The target is a DUF465 domain-containing protein from Terriglobus: MQKPAKVQDKYYLKSLHEEIALFDRKLAHLAKYEVFASEAERDAAIGKMETKRATLARTAQKLVEDGIEFHPSELPRSLRTQTESTENANIA

The starting antibody Fv, numbered sequentially along each chain: VH: EVQLLESGGGLVQPGGSLRLSCAASGFTLNSNLMAWVRQAPGKGLEWVSLLRAYTGYIYYADSVKGRFTISRDNSKNTLFLQMNRLRVEDTAVYFCVRSTIITPGAFDLWGRGTLVTVSS VL: DIQMTQSPSTLSASVGDRVTMTCRASQTIESALAWYQQKPGKAPKLLIYQASSLQSGIPSRFSGSGSGTEFTLTISSLQPDDVATYYCQQYYLLLTFGLGTKVEIK

In silico complex, binder last:
């Protein structure tokens, strides 16, 4: 028994948002606690994680553009627009 | 409307200093990769400085390292480039640029640019 | 640094022609490659990201291909509005721009 395609897409979008939030937390942890031998090694590590997150974000954006709805509380921090203090930028 | 607007360019002698500003509207700077890219008259594009989203890591091109400083003021949603010990070869139009988490490092939004002329 | 070599430096073609230009990286950048269009006196405009993804609002006559070290931008049918200089840019490790390909109409 299969669910209607639009309901499946809502579950999929929610899972994409959750995965993006997980990468947001991993990037914050890497930035705060990881030690690297060089700037190049640090940039490569961050870039690889950002590339993985970008792939998920592009898929999520396409679903939203196709009209799939989501609850605003599901939106990961990296996809939100807000004015922040420096303290907010250090979350994770 | 999503926009970037640079200011602070002008004529300066070698060894002088300038501070460029880039006011962002329609999005928050801290959630985006921000950069300065310059273009000397009749020449191609050259990256100058990079500020990665959320991590806050800062990078400089070798040609400006130690002389230029990128920073931001989140309360004013403004990016800065402090340029010290300016040289003739720093003469260029300076663009403020942004990328989103969807294409980290590909710049989907460019300001109009501000001209910096360094000459005796 | 990763160096980006664009060819040709100048390209002359007629309206309606299929136009192809290339960008070569000095080492693999996987698909972390963007293409920009710049007209005189204007800021560059993003055309293609991730080697082959068309940016929102860009006409479908623009397409990108390639991975690793060799990349191609194609304009399927050149229009007068496409007269510009085209830059590639890698974002695999920091940032590097190519020197550009200037496209002219005969």
């Amino acid at each position: 028994m299969q669910k209607p395609a639009k309901v499946q897409d809502k579950y999929y979008l929610k899972s994409l948002h959750e995965e993006i939030a997980l990468f947001d937390r991993k990037l914050a942890h890497l930035a705060k606690y990881e030690v690297f031998a060089s700037e190049a090694e640090r940039d490569a590590a961050i870039g690889k994680m950002e590339t993985k997150r970008a792939t998920l974000a592009r898929t999520a954006q396409k679903l939203v553009e196709d009209g799939i709805e989501f609850h605003p509380s599901e939106l990961p921090r990296s996809l939100r627009t807000q004015t922040e203090s420096t303290e907010n930028a250090n979350i994770a | 409307e999503v926009q970037l607007l640079e200011s602070g360019g002008g004529l300066v002698q070698p060894g002088g200093s300038l501070r460029l500003s880039c006011a962002a509207s329609g999005f928050t700077l801290n959630s985006n990769l921000m950069a300065w890219v310059r273009q000397a008259p009749g020449k191609g594009l050259e990256w100058v400085s990079l500020l990665r989203a959320y991590t806050g890591y800062i990078y400089y091109a070798d040609s400006v390292k130690g002389r230029f400083t990128i920073s931001r003021d989140n309360s004013k949603n403004t990016l800065f480039l402090q340029m010290n010990r300016l040289r003739v070869e720093d003469t260029a139009v300076y663009f403020c640029v942004r990328s989103t988490i969807i294409t980290p490092g590909a710049f989907d939004l460019w300001g109009r640019g501000t001209l910096v002329t360094v000459s005796s | 640094d990763i160096q980006m070599t664009q060819s040709p430096s100048t390209l002359s073609a007629s309206v309606g022609d299929r136009v192809t230009m290339t960008c070569r990286a000095s080492q693999t950048i996987e698909s972390a490659l963007a293409w920009y269009q710049q007209k005189p006196g204007k800021a560059p405009k993003l055309l293609i990201y991730q080697a082959s993804s068309l940016q929102s609002g860009i006409p479908s006559r623009f397409s990108g291909s390639g991975s690793g070290t060799e990349f191609t931008l194609t304009i399927s049918s050149l229009q007068p509005d496409d007269v510009a200089t085209y830059y590639c840019q890698q974002y695999y490790l920091l940032l590097t721009f190519g020197l550009g390909t200037k496209v002219e109409i005969k």

All structures and outcomes here are computed predictions about the interface, and none has been tested by experiment.

The first design puts isoleucine in place of H:Tyr59 (H: and L: mark the antibody's heavy and light chains; target residues have no prefix). This CDR-H2 tyrosine hydrogen-bonds to Arg42 and rests against Asp43. The edit is computed to be favorable, making this design the incumbent, the best so far and the base for further edits. The isoleucine touches Glu39 and Asp43, and the antibody shifts, with H:Tyr57 gaining a hydrogen bond to the Glu39 backbone. A smaller side chain probably lets the loop settle better against this helix.

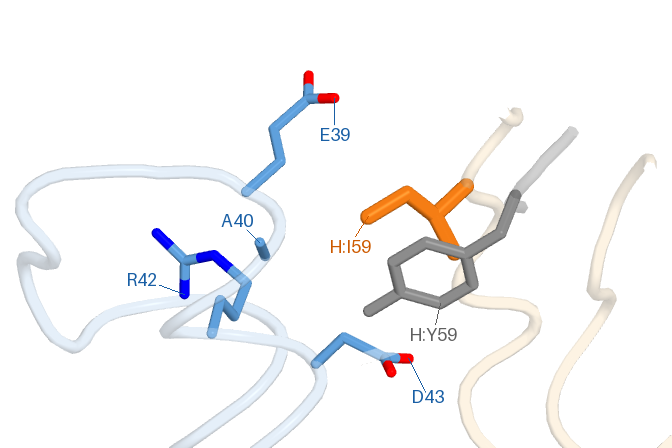
Isoleucine (orange) in place of H:Tyr59 (gray), with target residues Glu39, Ala40, Arg42 and Asp43 in blue. Each close-up shows one of several predicted models, with close polar atoms joined by dashes; a bond that most other predictions lack is treated as absent in the text.

Next come isoleucine in place of H:Tyr57 and tyrosine in place of H:Ile101. Besides its hydrogen bond, H:Tyr57 touches Arg42, Asp43 and Ile46, while H:Ile101 in CDR-H3 sits among Arg53, Ala57, Ser78 and Leu79. The pair is computed to be strongly unfavorable, and the incumbent stays. No reliable binding geometry emerges. A ring may be too bulky at H:101, but the two effects cannot be separated.

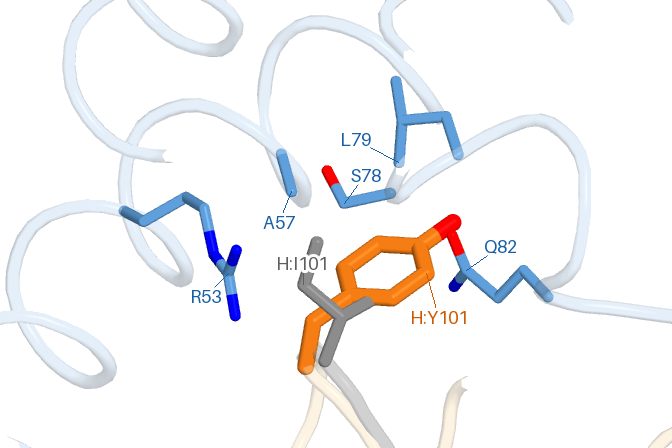
Tyrosine in place of H:Ile101, overlaid on the incumbent's pose near Arg53, Ala57, Ser78 and Leu79.

Another design has tyrosine in place of H:Arg52, a CDR-H2 residue that forms salt bridges with Asp43 and Glu50 and lies against Ile46. This is computed to be highly unfavorable and is dropped. The antibody can no longer be placed with confidence, likely because a neutral ring cannot replace a positive charge between two carboxylates.

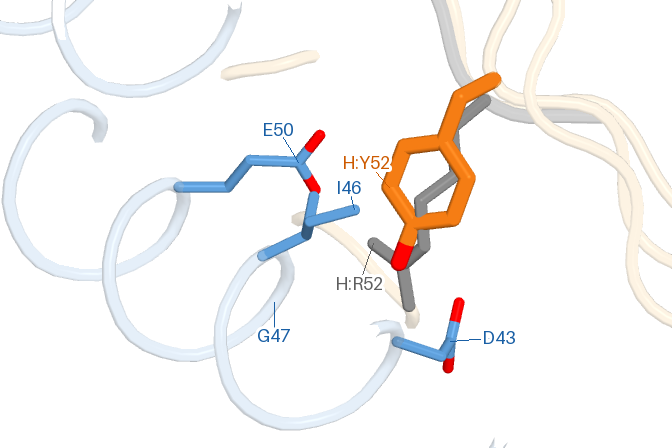
Tyrosine in place of H:Arg52, overlaid on the incumbent's pose beside Asp43, Ile46 and Glu50.

Arginine in place of H:Thr28 is then paired with tyrosine in place of H:Ile102. The CDR-H1 threonine only grazes Thr81, whereas the CDR-H3 isoleucine contacts Ala57 and Arg58 and hydrogen-bonds to Arg58 through its own backbone. Together they are computed to be very unfavorable, so neither is kept. The predicted complex is too uncertain to interpret. Tyrosine could crowd the target helix, though the arginine may also contribute.

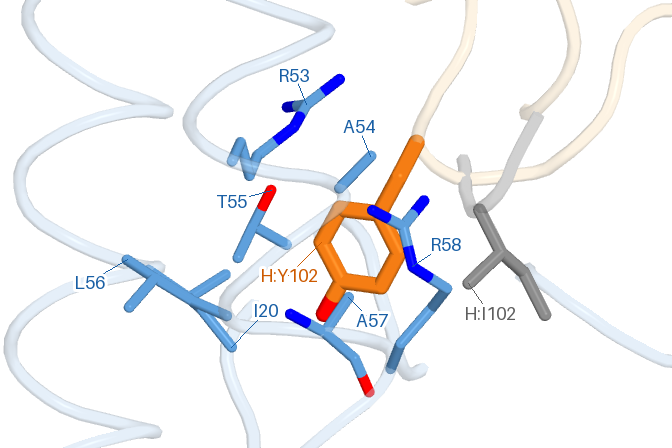
Tyrosine in place of H:Ile102, superimposed on the incumbent's pose near Ala54, Ala57 and Arg58.

Back in CDR-H2, serine goes in place of H:Tyr54, which leans on Arg77. The change is computed to be strongly unfavorable, and the incumbent holds. There is no dependable pose to inspect, but a short serine presumably cannot supply the broad surface that a ring offers an arginine.

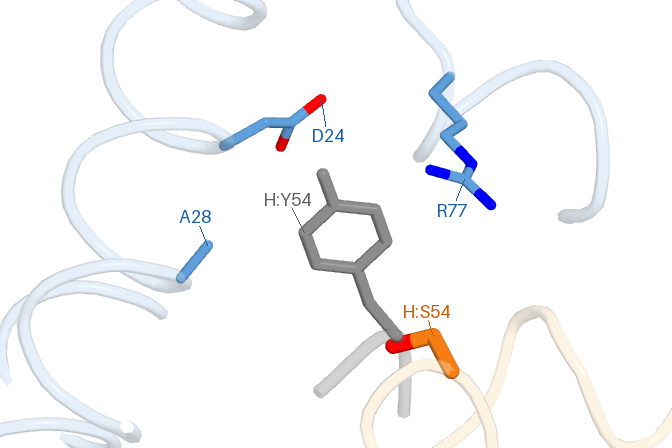
Serine in place of H:Tyr54, overlaid on the incumbent's pose with Asp24, Ala28 and Arg77.

The next design carries glutamate in place of H:Pro104 and arginine in place of L:Tyr92. The CDR-H3 proline lies against Glu50 and Ala54, and the CDR-L3 tyrosine against Lys48. Computed to be highly unfavorable, it is set aside. Its placement on the target is unresolved. Each edit brings a charge near a like charge, so repulsion is plausible at either site, and losing proline may also loosen the loop.

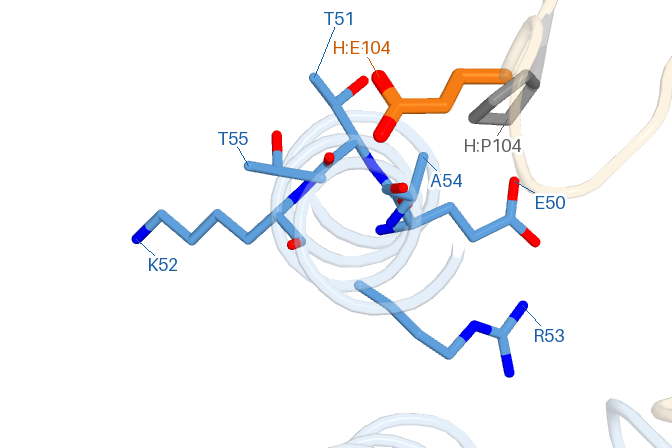
Glutamate in place of H:Pro104, superimposed on the incumbent's pose near Glu50, Thr51 and Ala54.

Within CDR-H3, tyrosine in place of H:Ile101 is combined with glycine in place of H:Ile102. The former isoleucine touches Arg53, Ala57, Ser78 and Leu79, the latter Ala57 and Arg58. The result is computed to be very unfavorable, leaving the incumbent unchanged. No trustworthy complex is predicted. Tyrosine may overfill its site, while glycine removes a nonpolar side chain and adds flexibility; either could be responsible.

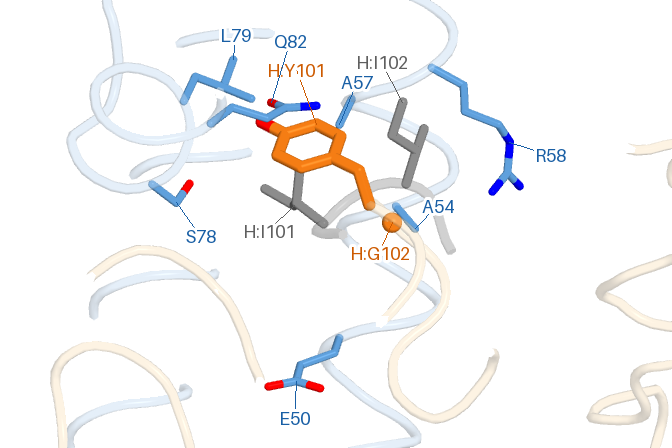
Tyrosine in place of H:Ile101 and glycine in place of H:Ile102, overlaid on the incumbent's pose near Ala57, Arg58, Ser78 and Leu79.

Then tyrosine in place of H:Arg52 comes with threonine in place of H:Ile102, changing the partner of Asp43 and Glu50 along with that of Ala57 and Arg58. This is computed to be strongly unfavorable and is discarded. The pose is again uncertain. Since the H:52 edit does comparable damage alone, little can be learned about the threonine.

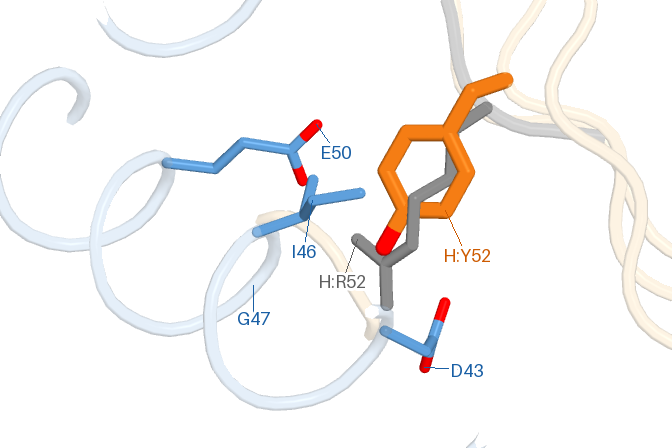
Tyrosine in place of H:Arg52, superimposed on the incumbent's pose with Asp43, Ile46, Gly47 and Glu50.

Phenylalanine in place of H:Tyr54 removes just the hydroxyl from the ring that meets Arg77. The edit is computed to be favorable and joins the incumbent. The ring now touches Ser78 as well as Arg77, and H:Thr28 gains a hydrogen bond to the Gln82 backbone. Taken with the serine result, this suggests that the site values the ring and has little use for the hydroxyl, which costs energy to pull out of water.

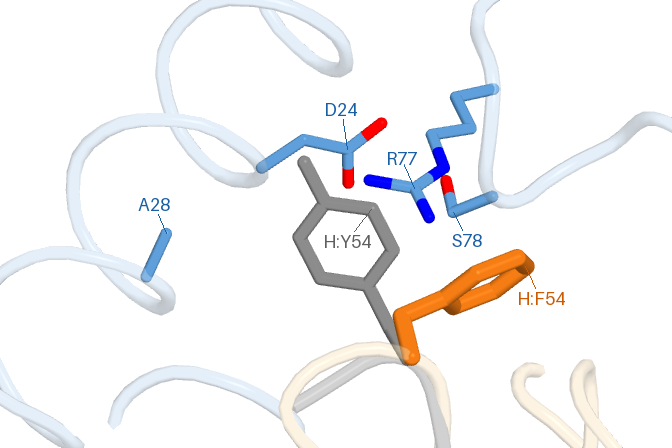
Phenylalanine in place of H:Tyr54, with Asp24, Ala28, Arg77 and Ser78.

The following design has proline in place of H:Ser31 and histidine in place of H:Tyr57. The CDR-H1 serine just brushes Arg80; the tyrosine bonds to the Glu39 backbone and contacts Arg42, Asp43 and Ile46. This combination is computed to be favorable, and both edits are carried forward. Proline meets Ser78, and histidine keeps the tyrosine's packing without its hydrogen bond. H:Phe54 reaches Asp24 and H:Thr55 reaches Leu27, while H:Thr28 loses its bond to Gln82 and L:Tyr92 lets go of Lys48. Added packing and a stiffer CDR-H1 may outweigh those losses, though neither edit can be credited alone.

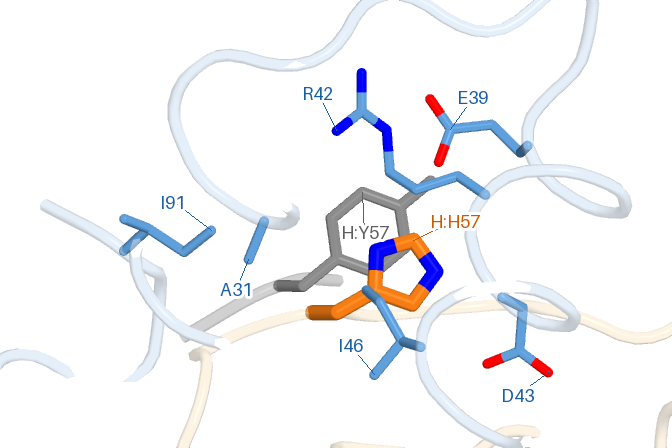
Histidine in place of H:Tyr57, with Glu39, Arg42, Asp43 and Ile46.

Valine in place of H:Ile102 is tried alongside threonine in place of L:Leu94. The isoleucine sits on Ala57 and Arg58, and the CDR-L3 leucine on Asp43. The effect is computed to be about neutral, so the incumbent remains. Valine preserves the packing and backbone hydrogen bond, threonine touches Ala40 instead of Asp43, and H:Ile59 loses contact with Glu39. A smaller aliphatic residue seems tolerable at H:102, at least in this pairing.

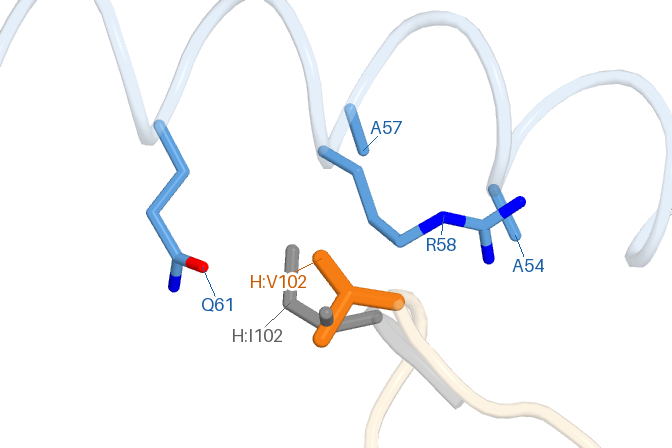
Valine in place of H:Ile102, with Ala54, Ala57, Arg58 and Gln61.

Now isoleucine goes in place of H:His57, which touches Arg42, Asp43 and Ile46, and leucine in place of H:Ile102, which touches Ala57 and Arg58. The design is computed to be favorable and becomes the incumbent. H:Ile57 lies against Ala31 and Arg42, H:Leu102 retains its predecessor's contacts, and L:Tyr92 regains its packing and hydrogen bond with Lys48. A better nonpolar fit at either position could explain the gain. Isoleucine's acceptance at H:57 also points to H:Tyr101 as the likelier problem in their earlier pairing, although the surrounding sequence has changed.

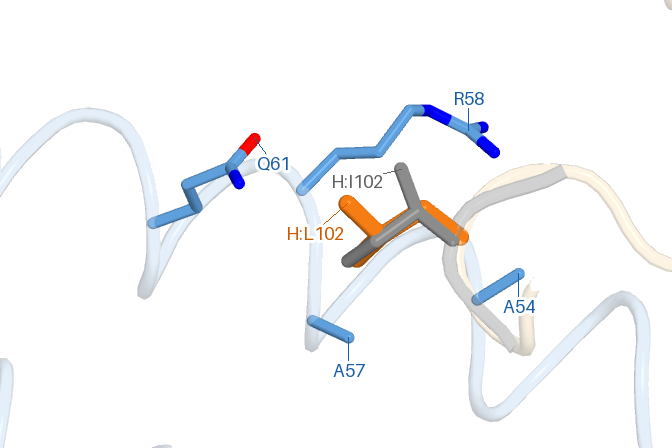
Leucine in place of H:Ile102, with Ala54, Ala57, Arg58 and Gln61.

Tyrosine in place of H:Ile59 restores the starting residue where isoleucine contacts Glu39 and Asp43. The reversal is computed to be highly unfavorable and is not adopted. It yields no convincing pose, which fits the idea that the larger ring obstructs the way CDR-H2 now sits.

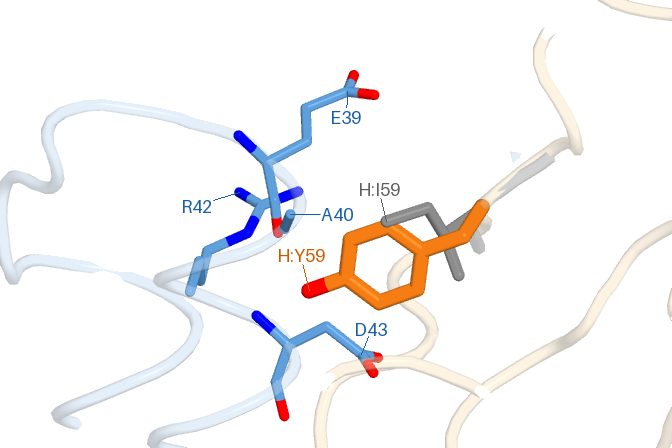
Tyrosine in place of H:Ile59, overlaid on the incumbent's pose near Glu39, Arg42 and Asp43.

Another design puts lysine in place of H:Ala53, a CDR-H2 residue with no consistent target contact, and valine in place of L:Leu93, which meets Ala40 from CDR-L3. It is computed to be unfavorable, and the incumbent stands. Lysine only skims Gln82, while valine touches Ala40 and Ala44. The antibody shifts, gaining contacts that include a hydrogen bond from H:Asn32 to Glu50, but separating H:Pro31 from Ser78. These mixed changes do not clearly explain the result.

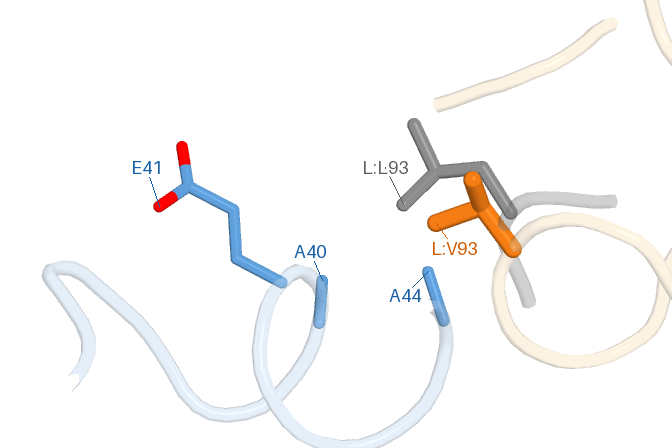
Valine in place of L:Leu93, with Ala40, Glu41 and Ala44.

Lysine in place of H:Ala53 is also combined with tyrosine in place of H:Ile59. The alanine has no regular partner, and the isoleucine rests on Glu39 and Asp43. This pair is computed to be strongly unfavorable and is left behind. No reliable pose is found, as with the tyrosine alone, so that edit is probably enough to account for it.

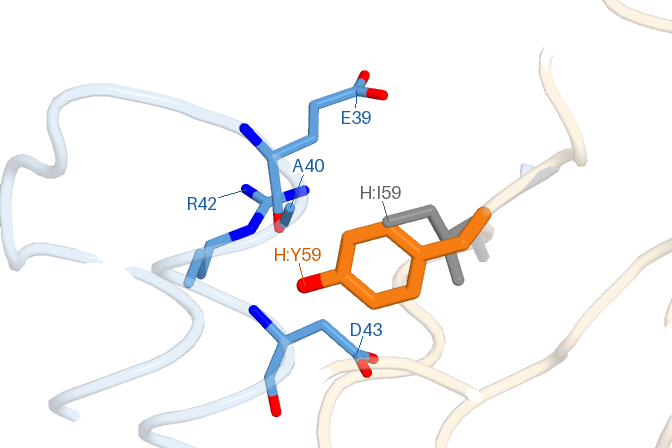
Tyrosine in place of H:Ile59, superimposed on the incumbent's pose with Glu39, Ala40, Arg42 and Asp43.

Valine in place of H:Leu51 shortens a CDR-H2 side chain that makes no sustained contact with the target. The edit is computed to be very unfavorable and is rejected. Valine makes no lasting contact either, yet the antibody moves. Direct contacts offer no explanation; perhaps the leucine supports the loop that presents neighboring H:Arg52.

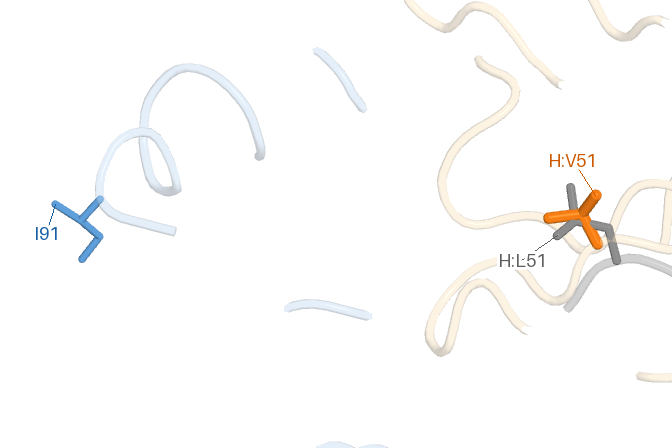
Valine in place of H:Leu51, with the target's Ile91.

The best design overall carries H:Pro31, H:Phe54, H:Ile57, H:Ile59 and H:Leu102, with the light chain unchanged. It is computed to be far more favorable than the start, and its interface is predicted with confidence.

Its sequence is: VH: EVQLLESGGGLVQPGGSLRLSCAASGFTLNPNLMAWVRQAPGKGLEWVSLLRAFTGIIIYADSVKGRFTISRDNSKNTLFLQMNRLRVEDTAVYFCVRSTILTPGAFDLWGRGTLVTVSS VL: DIQMTQSPSTLSASVGDRVTMTCRASQTIESALAWYQQKPGKAPKLLIYQASSLQSGIPSRFSGSGSGTEFTLTISSLQPDDVATYYCQQYYLLLTFGLGTKVEIK

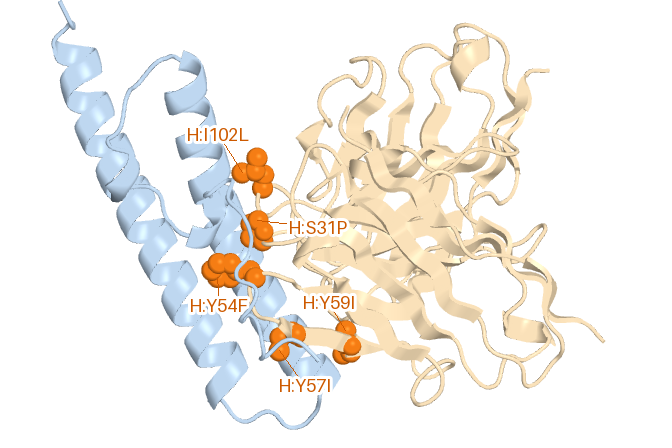
The whole final complex, with the target pale blue, the antibody pale orange and side chains that differ from the start as orange spheres.

For this target, the predictions favor a charged anchor surrounded by closely fitted nonpolar side chains. The anchor is H:Arg52, bridging Asp43 and Glu50. Around it, they favor phenylalanine at H:54 against Asp24, Arg77 and Ser78, and isoleucine at H:59 against Glu39 and Asp43. Proline at H:31 and isoleucine at H:57 belong to favorable pairs, so their individual value is less certain.

In CDR-H3, the predictions favor keeping H:Ile101 against Arg53, Ser78 and Leu79, an aliphatic residue such as leucine at H:102 with its backbone bonded to Arg58, and H:Pro104 against Glu50 and Ala54. Further modelled support comes from H:Lys65 pairing with Glu39, L:Glu30 and L:Tyr92 engaging Lys48, and L:Leu93 and L:Leu94 covering Ala40.

Single edits argue against trading H:Arg52 for tyrosine, shrinking H:54 to serine, restoring tyrosine at H:59, or shortening H:Leu51 even though it has no steady partner on the target. With less certainty, because the edits come in pairs, the predictions also disfavor tyrosine at H:101 or H:102, glycine at H:102, and like charges placed beside Glu50 or Lys48.